The site on the bacterial killer suppression protein HigA posed a problem of mixed chemistry: leucine and phenylalanine side chains lay among charged and polar groups on a largely helical surface. A binder had to cover nonpolar patches without burying charges that lacked a partner.

Target sequence: MAVELTFKTKKLEKCASNFRRCQREMGLVRAQRFHRRLSDLFHASSLDDLQHLPGHFHELVGTRKGQWSCDLDQPYRLIFEPIDSAGRPIIVVVEIVDYH

Starting minibinder, 82 residues: MELSEIIREIERRFEYYYSLGPKPIIKAIRSSRRKKESGEELLEEIEEIIREAIENFIQFLKYYLLEKSEESEKKRRRKRRR

Folding the sequences together gives this model.
């Protein structure tokens, strides 16, 4: 069952739907990783299954509890948040952050 | 691997990009009705949506296949050093 992806910002949504625009916004390598992570999220059977994929998928703690992280190109990471829903699983793609 | 894993990854990426089409197409249809656009104008909007999905997939194929070709070449070079 495919995951429904939603995006916190229109910038992320446009980057997700148009690779060339994504490449202009964040560069080739980051864009390739971003689209790969989105495909991985789309196909995820469960959050636990994500932890077996390349990219260091893991749940965050503290002020980001309930959010998850995975790697893009160093030092960048993708932050996303699963939403409990009675229907299809939904993941909100929240932001890309620079982790020095 | 490798061929079956490559085919599976290609299939997975196609499925993802294909999934991006229905929502903007439905939105374009609804907007066209409200604005009373011609059928030709609506078709052009839909064609752009489809073209973008195809371009996403083509860009993936270019980079993914190049990456796999380089990985295979590196493995052959290491085996020849023996």
């Amino acid at each position: 069952m495919a995951v429904e992806l939603t995006f916190k910002t229109k910038k992320l949504e446009k980057c997700a739907s148009n690779f060339r625009r994504c490449q202009r916004e964040m560069g080739l390598v980051r864009a390739q990783r971003f689209h790969r992570r989105l495909s991985d999220l789309f196909h995820a059977s469960s959050l636990d299954d994500l932890q077996h994929l390349p990219g260091h998928f893991h749940e965050l703690v503290g002020t980001r509890k309930g959010q998850w992280s995975c790697d893009l190109d160093q030092p960048y990471r993708l932050i996303f948040e699963p939403i409990d829903s009675a229907g299809r699983p939904i993941i909100v793609v929240v932001e890309i952050v620079d982790y020095h | 691997m490798e061929l079956s894993e490559i085919i599976r990854e290609i299939e997975r990426r196609f499925e993802y990009y294909y999934s991006l089409g229905p929502k903007p197409i439905i939105k374009a249809i609804r907007s066209s009705r409200r604005k009373k656009e011609s059928g030709e104008e609506l078709l052009e909007e839909i064609e752009e949506i489809i073209r973008e999905a195809i371009e996403n997939f083509i860009q993936f194929l270019k980079y993914y296949l190049l990456e796999k070709s380089e990985e295979s070449e590196k493995k052959r070079r290491r085996k020849r050093r023996r």

Nothing was measured; all structures were predicted, and all binding outcomes were inferred from them.

In the binder's first helix, Arg12 formed a salt bridge with target Asp40, and Tyr16 lay against target Leu5, Leu38, Ser39 and Phe42. From the second helix, Asn56, Gln59 and Tyr63 gathered around target Phe19. A script applied each round's mutations to the baseline, the best design up to that point.

In round 1, E15D was predicted to be beneficial and entered the baseline. Binder Glu15 had hydrogen-bonded to target His43, whereas the shorter aspartate only grazed target Phe42 and His43. These contacts did not explain the gain.

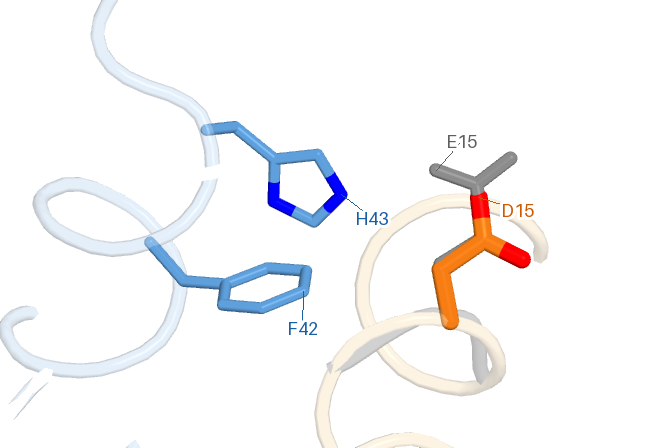
E15D beside target Phe42 and His43, with the old side chain gray, the new one orange and target residues blue. The close-ups each come from a single predicted structure, whose polar contacts are dashed; the text goes by what most predictions agree on, which may be fewer bonds.

R12F, in round 2, made predicted binding far weaker and was discarded. The arginine had paired with target Asp40 and made a backbone hydrogen bond with target His43; the mutant could not be placed reliably. A ring with no charge probably suited this acidic spot poorly.

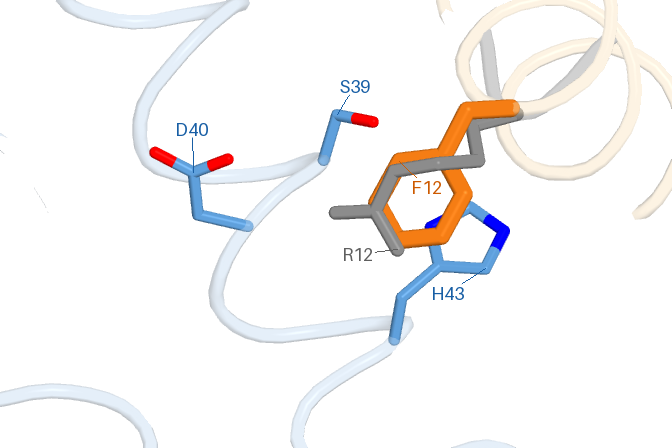
R12F near target Ser39, Asp40 and His43.

Round 3 tested Y16Q, which greatly underperformed in silico and was dropped. The tyrosine had covered target Leu38, Ser39 and Phe42, and without it no dependable complex emerged. Polar, flexible glutamine was probably a poor cover for this largely nonpolar patch.

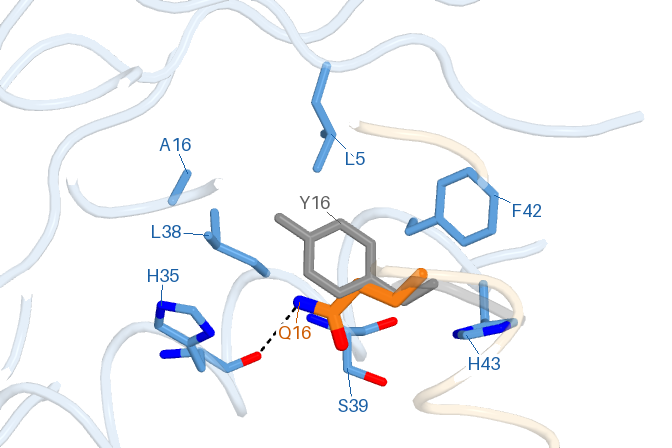
Y16Q among target Leu5, Leu38, Ser39 and Phe42.

Round 4 combined R12Y, D15E and Y63I; the modelled interaction became much weaker, and the baseline stood. The mutations removed the charge facing target Asp40, reversed round 1 and replaced the ring resting on target Gln32. With the binder's placement uncertain, their effects could not be separated.

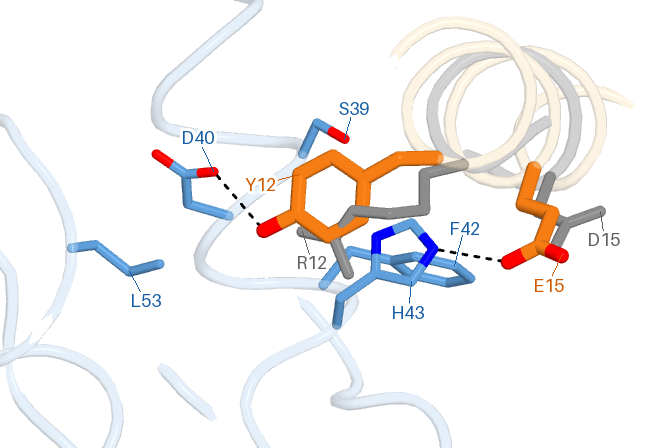
R12Y and D15E near target Asp40, Phe42 and His43.

Y16H, L20K and N56R, in round 5, were predicted to be strongly deleterious and were rejected. Binder Tyr16 had covered the nonpolar patch, Leu20 had touched target Ser17, and Asn56 had hydrogen-bonded to the backbone of target Ser17 and Phe19. A more polar ring or either long cation could have disrupted this fit, but no credible complex showed which.

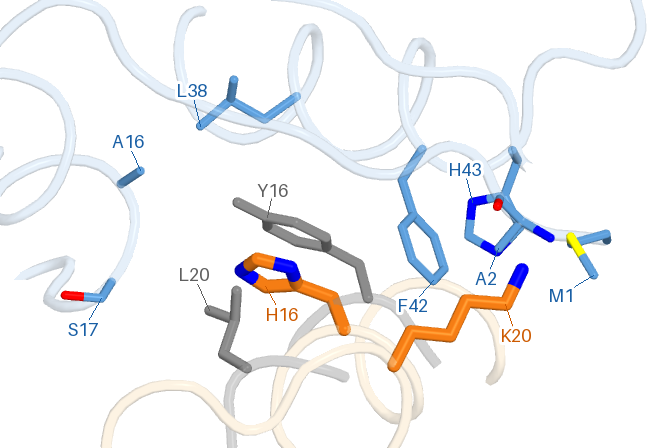
Y16H and L20K, overlaid on the earlier design's pose, near target Ser17, Leu38 and Phe42.

With E52K and Y63R in round 6, the binder was predicted to bind far more weakly, and neither was kept. Binder Glu52 had hydrogen-bonded to target Asn18, and Tyr63 had met target Gln32. The mutant had no well-defined position, perhaps because added positive charge was unwelcome near the target's arginines.

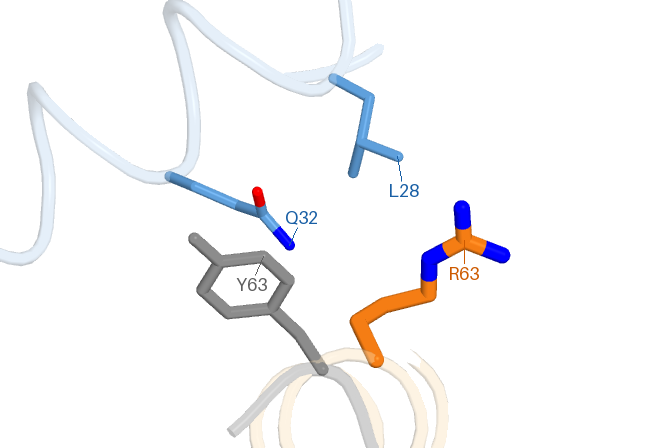
Y63R beside target Leu28 and Gln32.

Round 7 introduced D15I, Y16I and Q59Y, which sharply weakened predicted binding and were set aside. Binder Asp15 had made little contact, but Tyr16 had lain on the nonpolar patch and Gln59 on target Phe19. No reliable arrangement was found. Branched isoleucine may have been a poor substitute for a flat ring, although it was not tested alone.

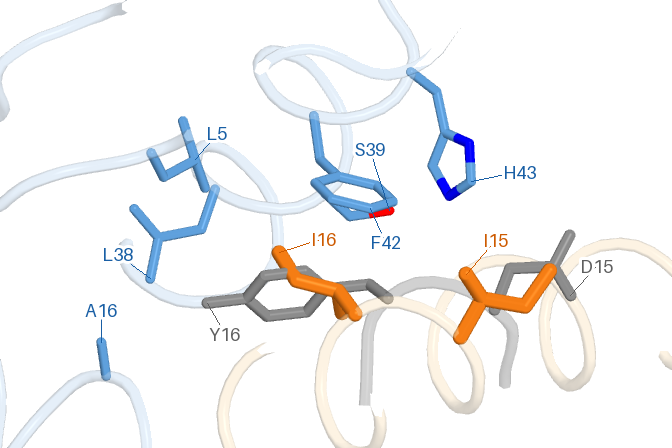
Y16I and D15I near target Leu38, Phe42 and His43.

Y16F, in round 8, outperformed the baseline in silico and was adopted. Phenylalanine kept the contacts with target Leu38, Ser39 and Phe42 and reached target Leu5, which the baseline's tyrosine no longer touched. Binder Glu52 also gained contact with target Ser17. The patch appeared to favor the ring without its hydroxyl, a group that is costly to strip of water.

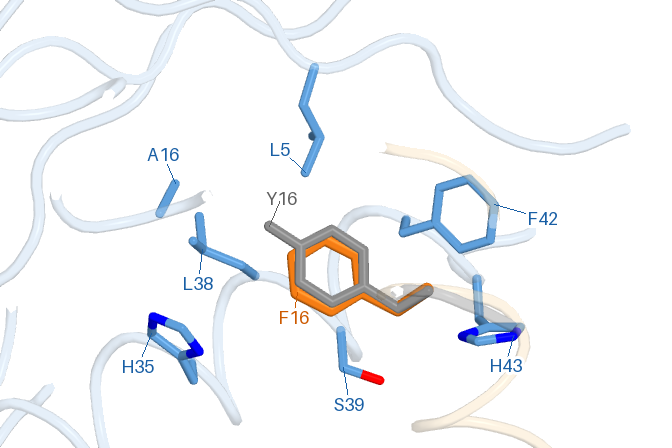
Y16F among target Leu5, Leu38, Ser39 and Phe42.

In round 9, R13F, P24L and E52N left the modelled interaction far weaker and were not retained. Binder Arg13 had lain against target Arg36, Glu52 had engaged target Ser17 and Asn18, and Pro24 had lacked a consistent partner. The mutant complex was too uncertain to reveal a cause.

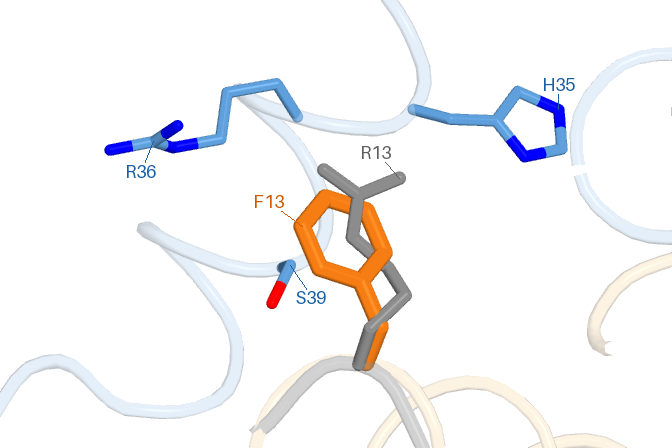
R13F near target His35, Arg36 and Ser39.

Round 10 applied R13F alone, which was predicted to be highly deleterious and was discarded. Placement was again unreliable, so this mutation could have accounted for round 9. The original contact with target Arg36 joined like charges and offered no simple explanation, though a flexible side chain may have fitted where a rigid ring could not.

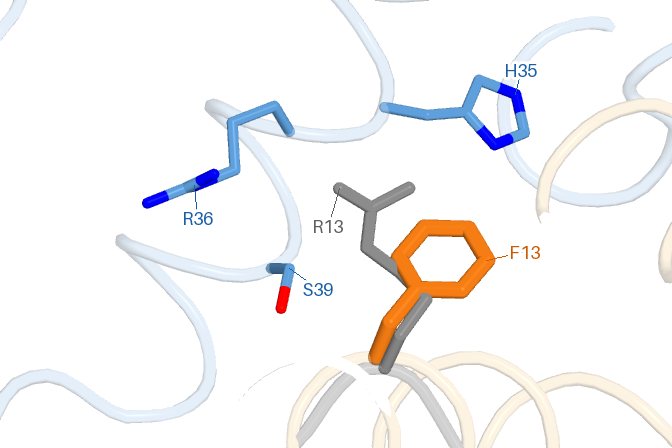
The single mutation R13F beside target His35, Arg36 and Ser39.

For R12E with S19G, in round 11, predicted binding was weaker, and the baseline was unchanged. Binder Glu12 still engaged target His43 but lost the salt bridge to target Asp40, while Gly19 scarcely reached target Phe42, which serine had contacted. Both the opposing acids and the lost packing were plausible costs.

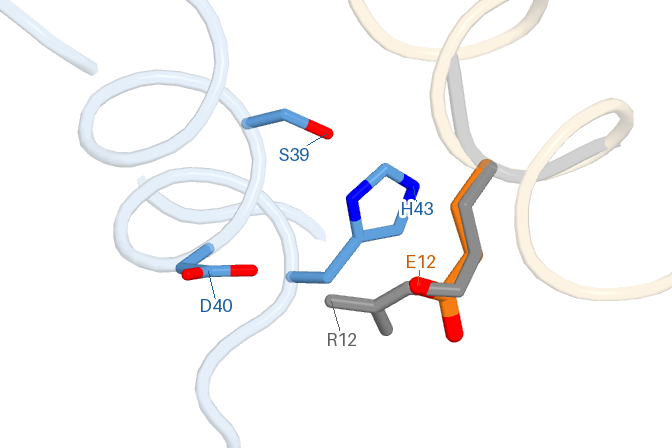
R12E near target Ser39, Asp40 and His43.

S19R underperformed in silico in round 12 and was dropped. Arginine touched target Phe42 as serine had, and binder Asp15 gained a hydrogen bond to target His43, so the contacts left the decline unexplained.

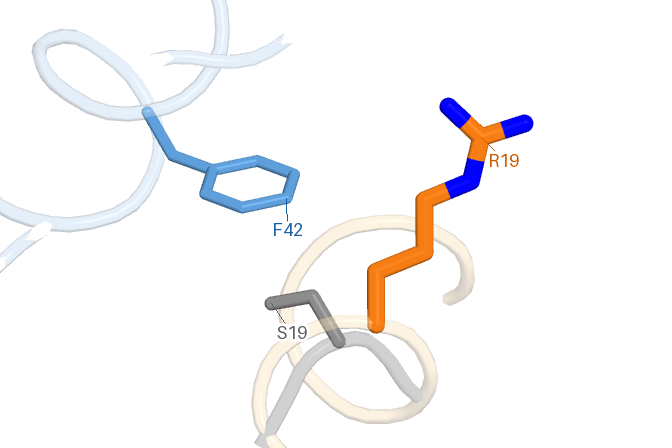
S19R beside target Phe42.

Round 13 brought E52N, Q59E and Y63F, a combination predicted to bind much more weakly and not kept. Binder Asn52 only brushed target Ser17 and Asn18, losing the glutamate's hydrogen bond, while Phe63 stayed on target Gln32. Binder Glu59 remained on target Phe19 and formed a salt bridge with target Arg20, but binder Glu55 lost its own bridge to that arginine. One ion pair may simply have replaced another.

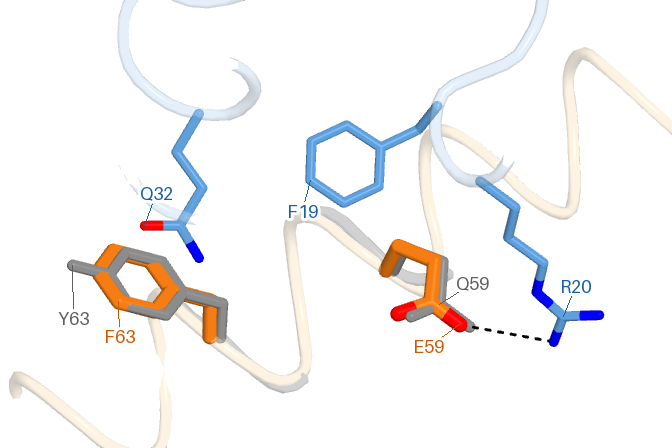
Y63F and Q59E near target Phe19, Arg20 and Gln32.

R13E, E52A and Y63W, in round 14, greatly weakened the modelled interaction and were rejected. They reversed the charge beside target Arg36, removed the hydrogen-bonding partner of target Asn18 and enlarged the ring at target Gln32. Although glutamate could in principle pair with that arginine, no trustworthy complex resulted.

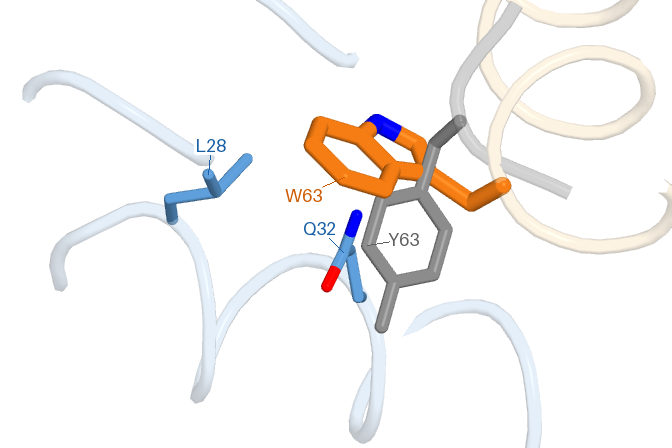
Y63W beside target Leu28 and Gln32.

In round 15, R12H, D15F and S19F fell far below the baseline in silico and were discarded. Binder His12 held target His43 but made no salt bridge to target Asp40. The new rings added no partners: binder Phe15 skimmed the surface, and binder Phe19 met target Phe42 as serine had. Binder Tyr63 gained contact with target Phe19, which apparently did not compensate.

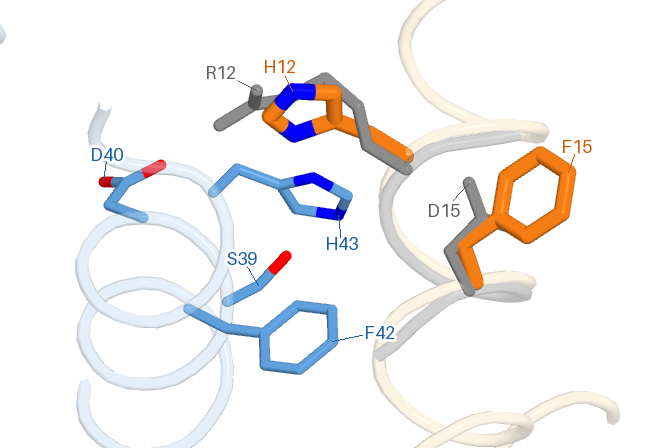
R12H and D15F near target Asp40, Phe42 and His43.

Round 16 paired R12E with R13F; predicted binding was far weaker, and the baseline held. With the arginines facing target Asp40 and Arg36 both gone, the binder had no settled position, consistent with earlier losses at each site.

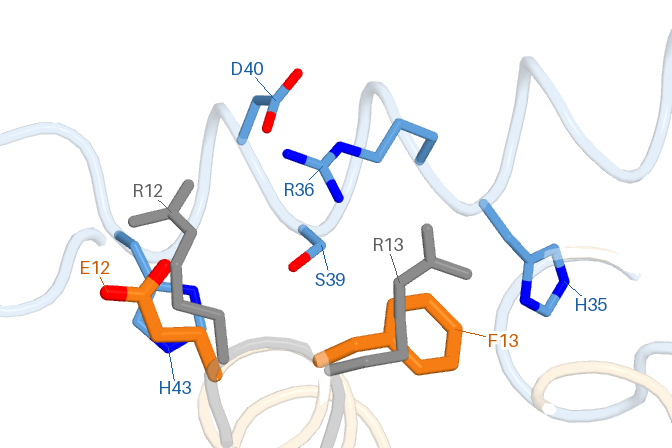
R12E and R13F near target Arg36, Asp40 and His43.

P24L, S38P and E52N, in round 17, strengthened the modelled interaction, and all were carried forward. Unlike proline, binder Leu24 contacted target Glu13, with which binder Lys27 now formed a salt bridge. Binder Asn52 touched target Asn18 without the former hydrogen bond, Asn56 gained packing against target Phe19, and Pro38 in the binder's loop made no lasting contact. Removing a proline may have helped the first helix approach the target, but no variant isolated that effect.

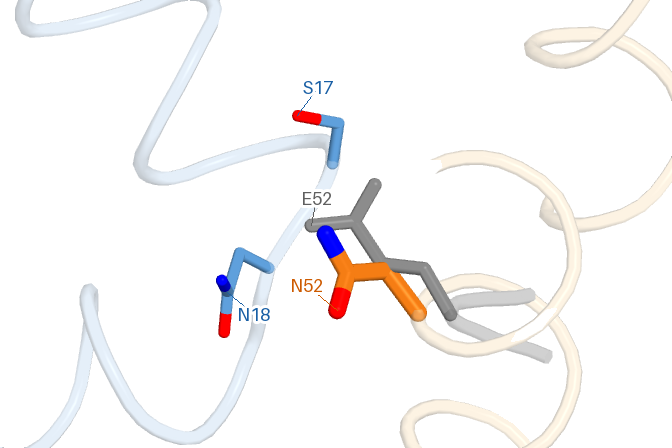
E52N beside target Ser17 and Asn18.

Round 18 tried R13L, E55Q and Y63W, which were predicted to be severely deleterious and were dropped. The original residues had contacted target Arg36, Arg20 and Leu28, respectively, and the mutant could not be positioned with confidence. Loss of binder Arg13 was again a plausible contributor.

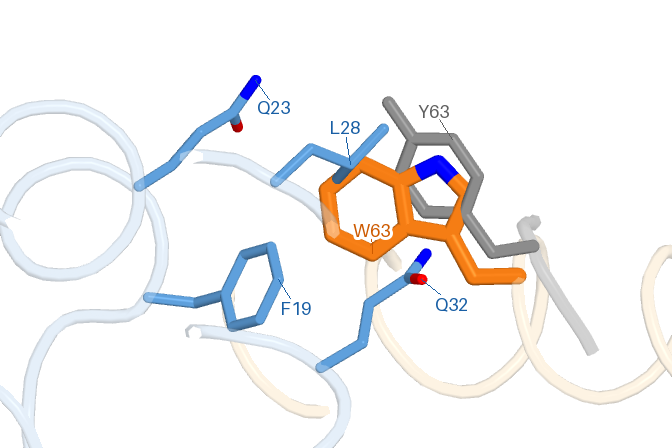
Y63W among target Phe19, Gln23, Leu28 and Gln32.

With Q59E and S69Y, in round 19, the binder was predicted to bind more tightly and became the baseline. Binder Glu59 preserved the contact with target Phe19 and added a salt bridge to target Arg20, while position 69 had no stable contact before or after. Unlike in round 13, binder Glu55 had no bridge to lose, so the ion pair may have been a net gain, though a contribution from S69Y could not be excluded.

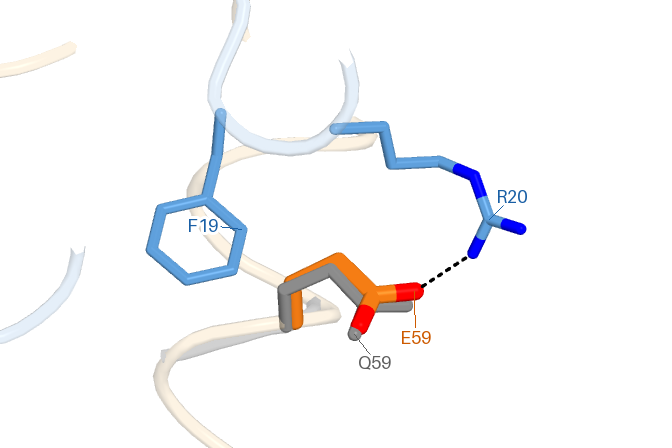
Q59E beside target Phe19 and Arg20.

This design was the best overall, with a confidently modelled interface and far stronger predicted binding than the start. It carried E15D, Y16F, P24L, S38P, E52N, Q59E and S69Y.

Final sequence: MELSEIIREIERRFDFYYSLGPKLIIKAIRSSRRKKEPGEELLEEIEEIIRNAIENFIEFLKYYLLEKYEESEKKRRRKRRR

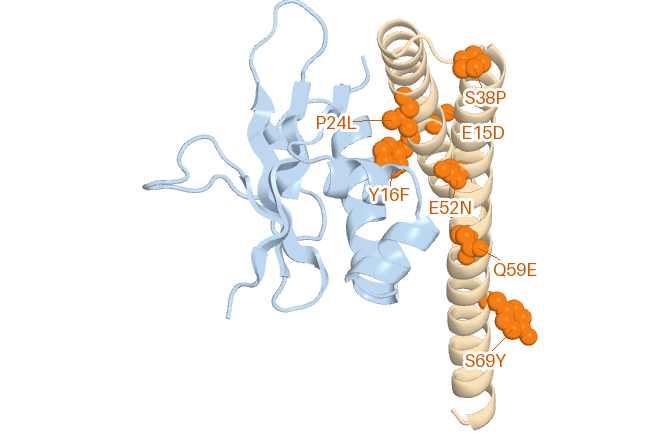
The final complex, with the target pale blue, the binder pale orange and side chains that differ from the start as orange spheres.

On the binder's first helix, the predictions favored phenylalanine at position 16 against target Leu5, Leu38 and Phe42, arginine at 12 to pair with target Asp40, and arginine at 13 alongside target Arg36. Short side chains, aspartate at 15 and serine at 19, were preferred near target Phe42. Support was less direct, coming from combined mutations and modelled contacts, for binder Leu24 and Lys27 at target Glu13, Asn56 at the backbone of target Ser17 and Phe19, an acid at 59 facing target Arg20, and Tyr63 on target Leu28. The predictions argued against replacing binder Arg12 or Arg13, putting a polar side chain such as glutamine at 16, or adding bulk at 19.